# Reshaping a minibinder against a Sphingobium calcium-binding repeat protein

The starting design is a helical minibinder of 70 residues, lying across the strands of a hemolysin-type calcium-binding repeat-containing protein from Sphingobium. Nothing here was measured: the structures and the effects on binding are all computed predictions.

Target, possibly one domain of the full protein: MAVIKGTPGNGNTADDLTGTDASDQIAGGDGNDRIRGGLGDDFISGGAGDDGITGNQGDDLLFGGDGNDDLNGGADYDTAQYRGALSDYTIYLNDRGEVIIIDSVGGRDGRDTLKNIEALKFWENGAYKTYAIADILP

Starting design: DEDEEAAAKIRMMMFMFIEQGNAEKLPNGKEAAKALEKFLDENPEATAKQLRDFFTKAFGAPFDKVFGLD

Modelled complex:
């Protein structure tokens, strides 16, 4: 397990981070970051900014953070994690079959584009709750 | 080494919990989150049980309930 952090600096520094072949903990920080988890079950936070996150192989947990993020779970079973309850979000498929998820709370999770993600995890009533995307979308 | 793998997963779950700012949504959560971060930094060898027990004591809420494991 590695713990990988982007440059904390002035908050505008874009980072390019790559995990190891093991389960990793990765935080991009501020800036528009590009993050790859690699092999293993990874826990990835984009942070602030418009981030691009790819989990690759393994069962990955992806948190886009602030801003408008592109999340690609990759292979296996991947979960995108969000700060609010399911009812706070508008979720639909675009014309390319990508999942669009939009936070109704301004300045929070923003508008994310999801690919190859199987579950969404929300914060409801003081606890996390996970929903299969197949159960949410028609 | 299954205990070490369980502790590592719990640390990652706590990392995400803190990253999202959800700690502040629990009672006394801001103070408890600071205590949790300090505990994690100072106790890299903490067992899964020690991590769960610290969380439960600090936040006043069972770890398994908060993380949807029960």
């Amino acid at each position: 397990m590695a713990v990988i952090k982007g440059t904390p600096g002035n908050g505008n520094t874009a980072d390019d981070l790559t995990g190891t072949d093991a389960s990793d903990q990765i935080a991009g920080g501020d800036g528009n970051d590009r993050i790859r988890g690699g092999l293993g079950d990874d826990f990835i936070s984009g942070g602030a900014g418009d981030d691009g996150i790819t989990g690759n192989q393994g069962d990955d947990l992806l948190f886009g953070g602030d801003g408008n993020d592109d999340l690609n779970g990759g292979a296996d079973y991947d979960t995108a994690q969000y700060r609010g309850a399911l009812s706070d979000y508008t979720i639909y498929l675009n014309d390319r079959g990508e999942v669009i998820i939009i936070d109704s709370v301004g300045g929070r999770d923003g508008r994310d584009t999801l690919k190859n993600i199987e579950a969404l995890k929300f914060w409801e009533n003081g606890a996390y709750k996970t929903y299969a995307i197949a159960d949410i979308l028609p | 080494d299954e205990d070490e793998e369980a502790a590592a997963k719990i640390r990652m779950m706590m990392f995400m919990f803190i990253e999202q700012g959800n700690a502040e949504k629990l009672p006394n959560g801001k103070e408890a989150a600071k205590a949790l971060e300090k505990f994690l930094d100072e106790n890299p060898e903490a067992t899964a049980k020690q991590l769960r027990d610290f969380f439960t004591k600090a936040f006043g809420a069972p770890f398994d309930k908060v993380f949807g494991l029960d």

Helix 1 supplies most of the contacts. Its Met12, Met13, Phe15 and Met16 gather around target Phe43, while its Lys9 forms a salt bridge with target Asp41. Binder Glu19 hydrogen-bonds to target Ser45, and binder Gln20 to target Gln81 and Tyr128. The target's aromatic pair, Trp123 and Tyr128, meets the binder's Phe17, the loop carrying Asn22, Lys25 and Leu26, and Val66 and Phe67 of helix 4.

Each new design is made from, and compared with, the best so far, called the working design.

## Helix 1 across the target's strands

With Q20F, computed binding goes down. The new ring lies against target Ser45, Phe63 and Arg83 but cannot make glutamine's hydrogen bonds to target Gln81 and Tyr128. Giving up those bonds with no polar replacement is a likely cost.

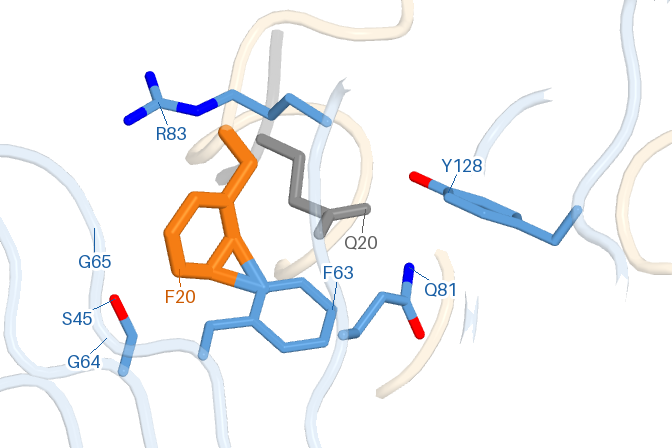
Q20F, with the old side chain in gray, the new one in orange, and target residues including Ser45, Phe63, Gln81, Arg83 and Tyr128 in blue. In every panel, a dashed line is a polar contact in that particular model; the text counts only contacts that most of the models share.

F15W makes the modelled interaction stronger. Tryptophan keeps phenylalanine's contacts with target Gln25, Ala27 and Phe43 and also reaches target Ser45, so its larger ring probably covers the strand surface more fully. F15W enters the working design.

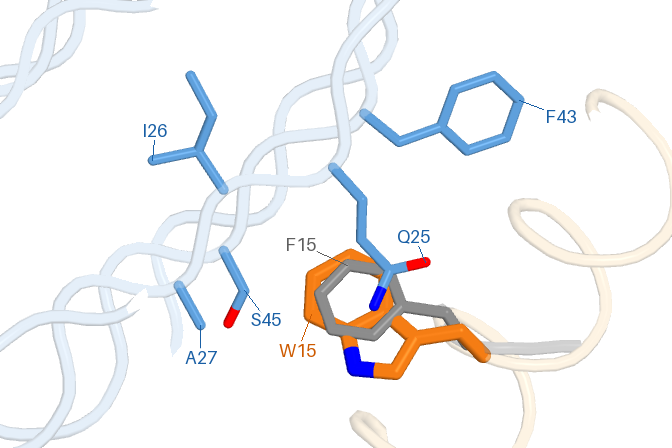
F15W beside target Gln25, Ile26, Ala27, Phe43 and Ser45.

M13V lowers computed binding. Either side chain touches target Phe43, while nearby binder Met12 loses target Gln25 and binder Lys9 gains a salt bridge to target Asp41. These mixed changes give no clear explanation, though valine, which branches close to the backbone, generally suits a helix less well than methionine.

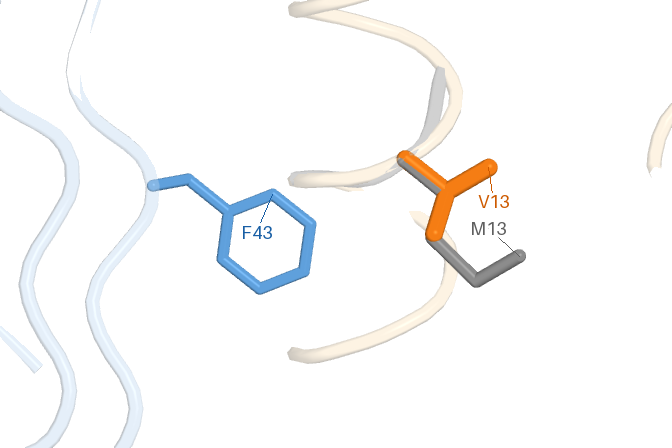
M13V next to target Phe43.

Under M16T+Q20V, the modelled interaction gets weaker. The shorter Thr16 keeps target Phe43 and Leu61 but no longer reaches Phe63. Binder Val20 retains glutamine's packing partners without its hydrogen bonds to target Gln81 and Tyr128. Either loss could matter, and this design does not separate them.

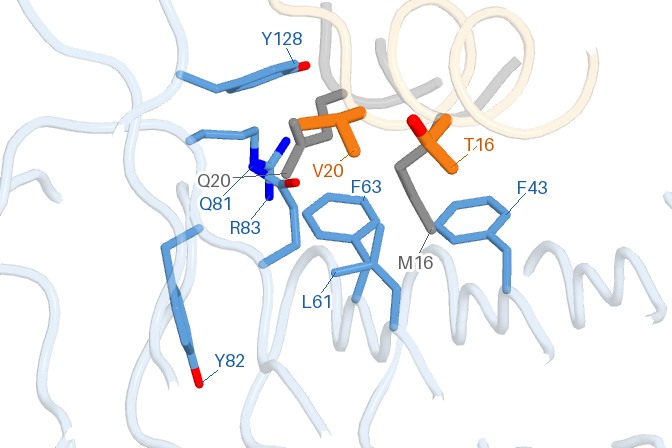
M16T+Q20V among target Phe43, Leu61, Phe63, Gln81, Arg83 and Tyr128.

## Where helix 1 meets the loop

Q20S+N22D sends computed binding sharply up. The small Ser20 touches only target Phe63, giving up glutamine's hydrogen bonds. In the binder's loop, Asn22 touched target Trp123 and bonded to Tyr128, whereas Asp22 bonds to both target Gln81 and Tyr128.

A carboxylate is a good acceptor for amide and hydroxyl donors, and serine may leave it room to approach, but the gain belongs to the pair. Both substitutions join F15W in the working design.

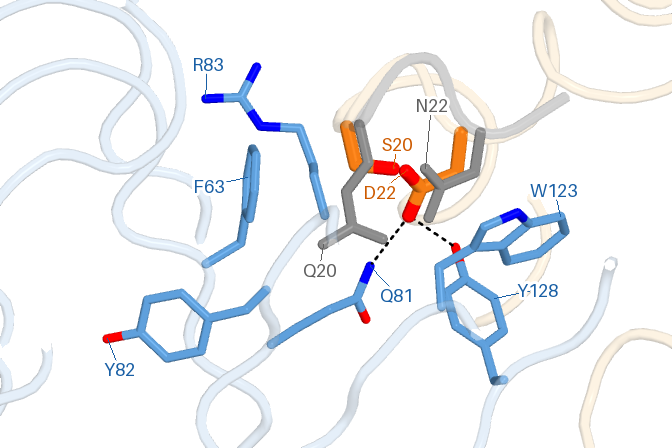
Q20S+N22D with target Phe63, Gln81, Arg83, Trp123 and Tyr128.

The modelled interaction weakens with E19M+K25H. Binder Glu19 hydrogen-bonded to target Ser45, while methionine only grazes target Ala27, Ser45 and Phe63. Binder His25 preserves lysine's bond to the backbone of target Arg83 and its contact with Trp123. The lost bond to serine is the more visible cost, although neither substitution is tested alone.

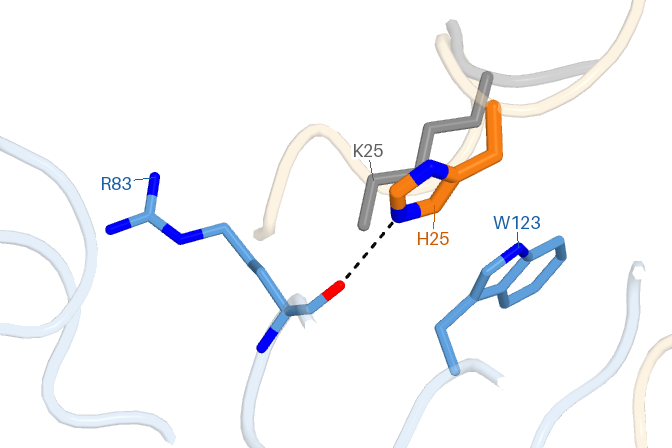
K25H beside target Arg83 and Trp123.

## Against target Trp123 and Tyr128

Computed binding falls with F17Y in helix 1. Tyrosine rests on target Trp123 and Tyr128 just as phenylalanine does, so the contacts do not account for the result. Possibly the added hydroxyl is partly shielded from water without gaining a hydrogen bond to the target.

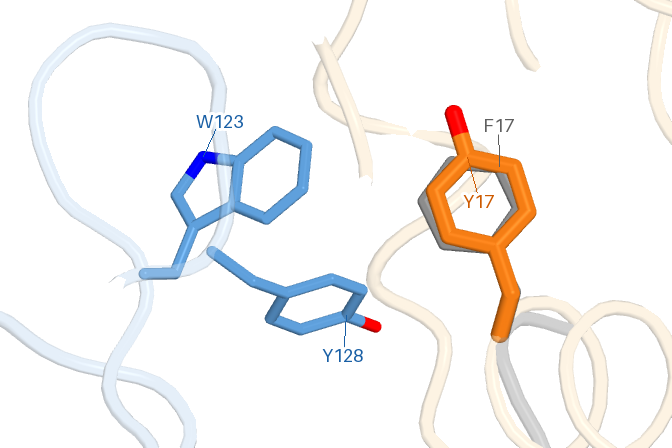
F17Y against target Trp123 and Tyr128.

V66Y, in helix 4, gives a weaker modelled interaction. Both residues touch target Trp123 and make a backbone-to-backbone hydrogen bond with target Tyr128, a bond that needs no particular side chain. The larger ring finds no new partner, and the unchanged contacts leave the decline unexplained.

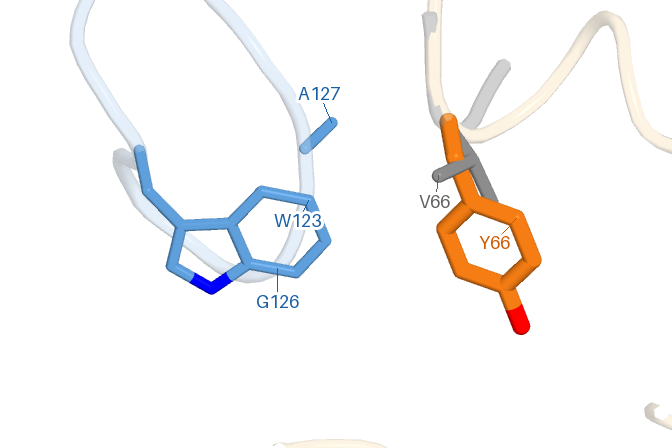
V66Y near target Trp123, Gly126 and Ala127.

## The two ends of the helix 1 contact

With M12A+D22Q, computed binding drops. Binder Met12 spreads over target Met1, Ser23, Asp24, Gln25, Asp42 and Phe43, of which alanine keeps only Met1 and Phe43. Binder Gln22 trades aspartate's bonds to target Gln81 and Tyr128 for one to the backbone of target Arg83, a bond that binder Lys25 loses. Thinner packing and rearranged hydrogen bonds may both contribute.

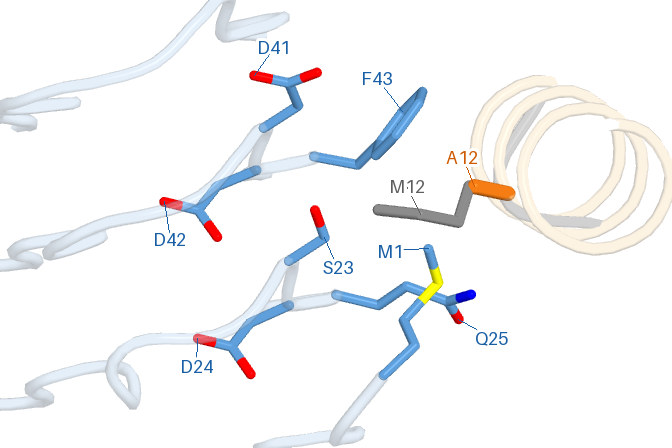
M12A among target Met1, Ser23, Asp24, Gln25, Asp42 and Phe43.

K9Y+E19F makes the modelled interaction much weaker. Binder Lys9 touches only target Phe43 in the working design, and tyrosine keeps that contact while adding a hydrogen bond to target Asp41. Binder Phe19 rests on target Ala27 and forfeits glutamate's bond to target Ser45. The same bond was lost with Met19, which suggests that it matters, but Tyr9 may share responsibility.

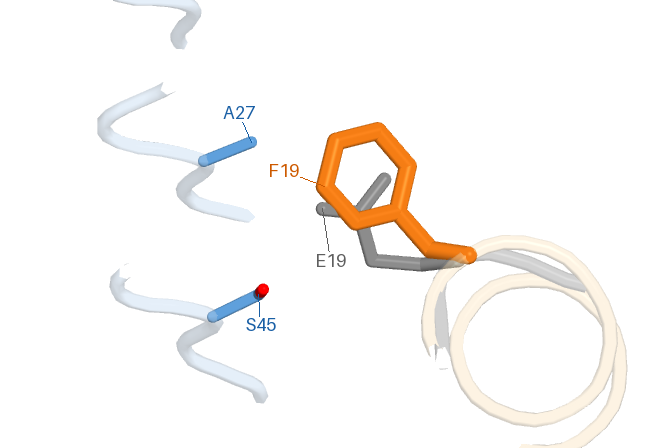
E19F with target Ala27 and Ser45.

## The loop and its aromatic neighbours

D22V reduces computed binding. Valine lies against target Arg83, Trp123 and Tyr128, but its side chain cannot hydrogen-bond to target Gln81 or Tyr128. Binder Lys25 also ends up near target Arg108, another positive charge. This single substitution shows that the prediction prefers aspartate here, probably because nonpolar contact does not repay the lost bonds.

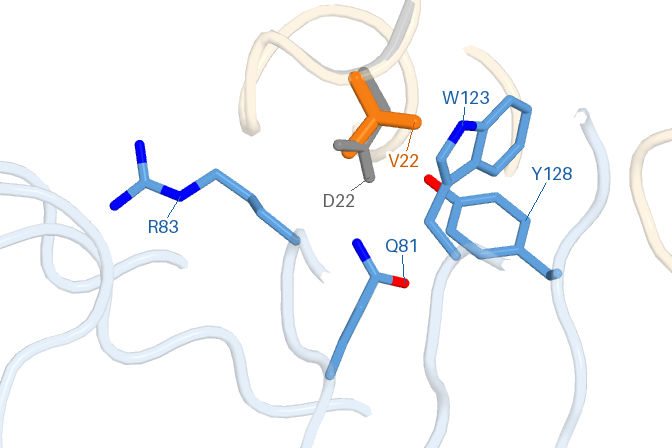
D22V amid target Gln81, Arg83, Trp123 and Tyr128.

After K25Q, computed binding is essentially unchanged. Like lysine, the binder's new glutamine bonds to the backbone of target Arg83 and touches target Trp123, so a positive charge seems unnecessary for this role. The working design keeps Lys25.

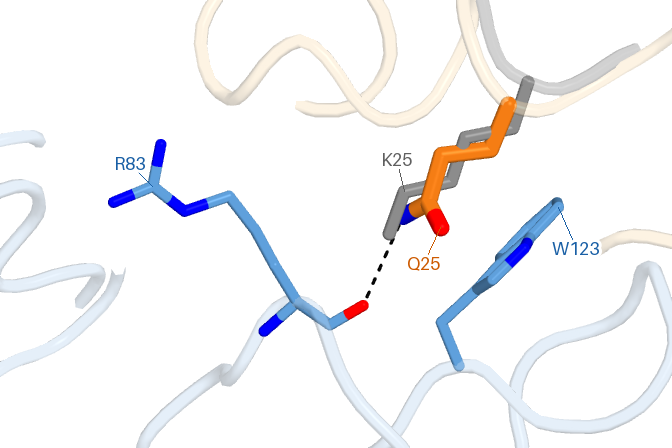
K25Q alongside target Arg83 and Trp123.

The modelled interaction becomes far weaker with F17L+D22P. Both new residues touch target Trp123 and Tyr128, but leucine lacks an aromatic face, and proline loses aspartate's hydrogen bonds while restricting the loop's backbone. Binder Ser20 picks up a bond to target Gln81, and binder Lys25 again approaches target Arg108. The cost cannot be divided between the two substitutions.

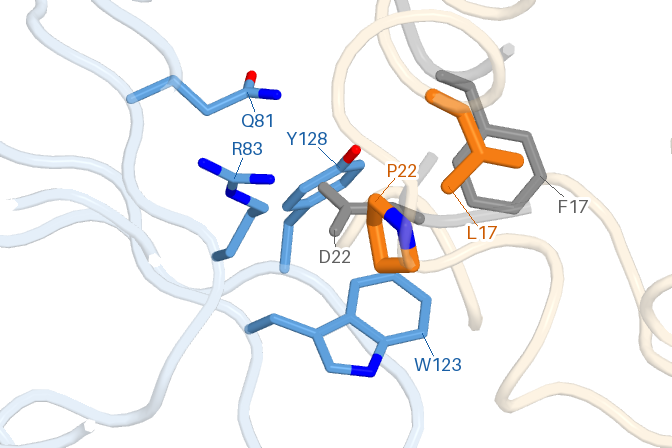
F17L+D22P with target Gln81, Arg83, Trp123 and Tyr128.

F17Y+D22A takes computed binding steeply down. Binder Tyr17 keeps the aromatic contacts, while Ala22 touches only target Trp123. The fall is larger than with F17Y alone, which points to an added cost from replacing aspartate.

Binder Ser20 now bonds to both target Gln81 and Tyr128, so simply giving them a partner appears insufficient. Aspartate may also position the loop or offset nearby positive charge, since binder Lys25 once more sits close to target Arg108.

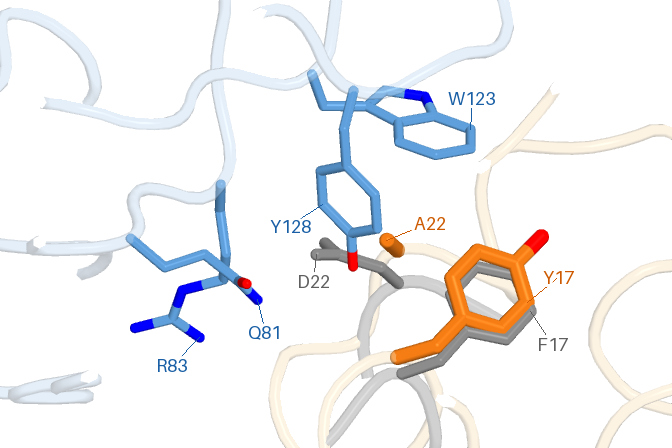
F17Y+D22A beside target Gln81, Arg83, Trp123 and Tyr128.

## The hydrophobic patch beneath helix 1

With M16Y, the modelled interaction weakens greatly. In the working design, Met16 lies on target Phe43, Ile44, Leu61 and Phe63. Tyrosine hydrogen-bonds to the backbone of target Phe43 and Ile44 and touches Ser45, but leaves Leu61 and Phe63. Binder Lys9 and Met12 lose contacts too. A rigid ring with a polar tip probably fits this patch less well than a flexible, nonpolar chain.

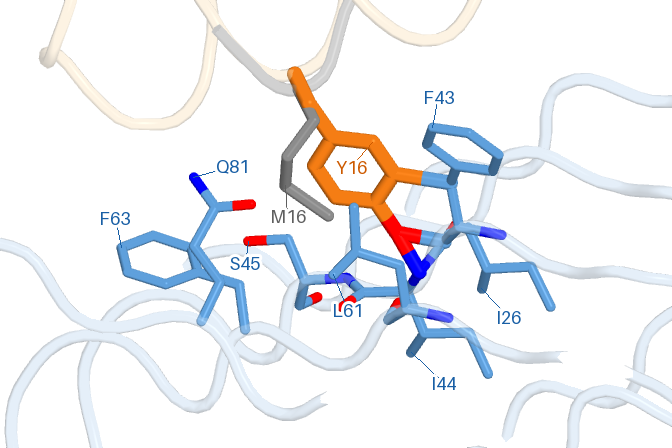
M16Y among target Phe43, Ile44, Ser45, Leu61 and Phe63.

M16A causes a large fall in computed binding. Alanine reaches only target Phe43, losing Ile44, Leu61 and Phe63, and binder Lys9 and Met12 again shed contacts. Threonine, tyrosine and alanine at this position all miss target Phe63, which suggests that methionine's value lies in spanning the patch.

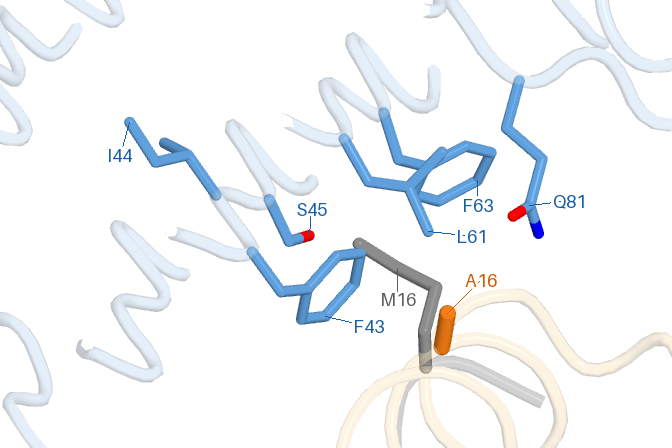
M16A facing target Phe43, Ile44, Leu61 and Phe63.

## The whole interface

The best design overall is F15W+Q20S+N22D, whose modelled interaction is far stronger than that of the starting design. Its interface is predicted with confidence.

Final design: DEDEEAAAKIRMMMWMFIESGDAEKLPNGKEAAKALEKFLDENPEATAKQLRDFFTKAFGAPFDKVFGLD

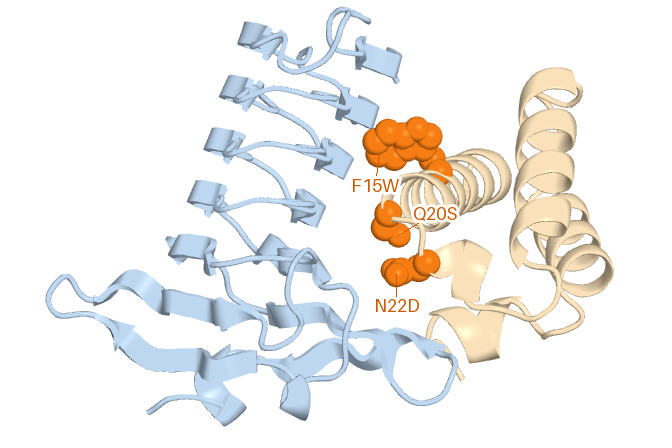
The final complex, with the target in pale blue, the binder in pale orange and the side chains of F15W+Q20S+N22D as orange spheres.

The predictions favor a binder that covers the surface around target Phe43 with long or broad hydrophobic side chains. On helix 1, that means tryptophan at 15, methionine at 13, and a methionine at 16 that reaches target Leu61 and Phe63. Against target Trp123 and Tyr128, they prefer binder Phe17 and Val66 to tyrosine at either position.

Among the polar contacts, they favor binder Ser20 together with Asp22, which bonds to target Gln81 and Tyr128. Binder Glu19, bonded to target Ser45, looks worth keeping, as does the widely packed binder Met12, though both were changed only in pairs. Binder position 25 accepts lysine or glutamine, each able to bond to the backbone of target Arg83.

The changes to avoid, by these predictions, are alanine or tyrosine at binder position 16, valine at 13, and probably uncharged replacements for Asp22 or nonpolar ones for Glu19. Extra bulk or a new hydrogen bond does not by itself raise computed binding, particularly when it comes at the expense of existing hydrophobic packing.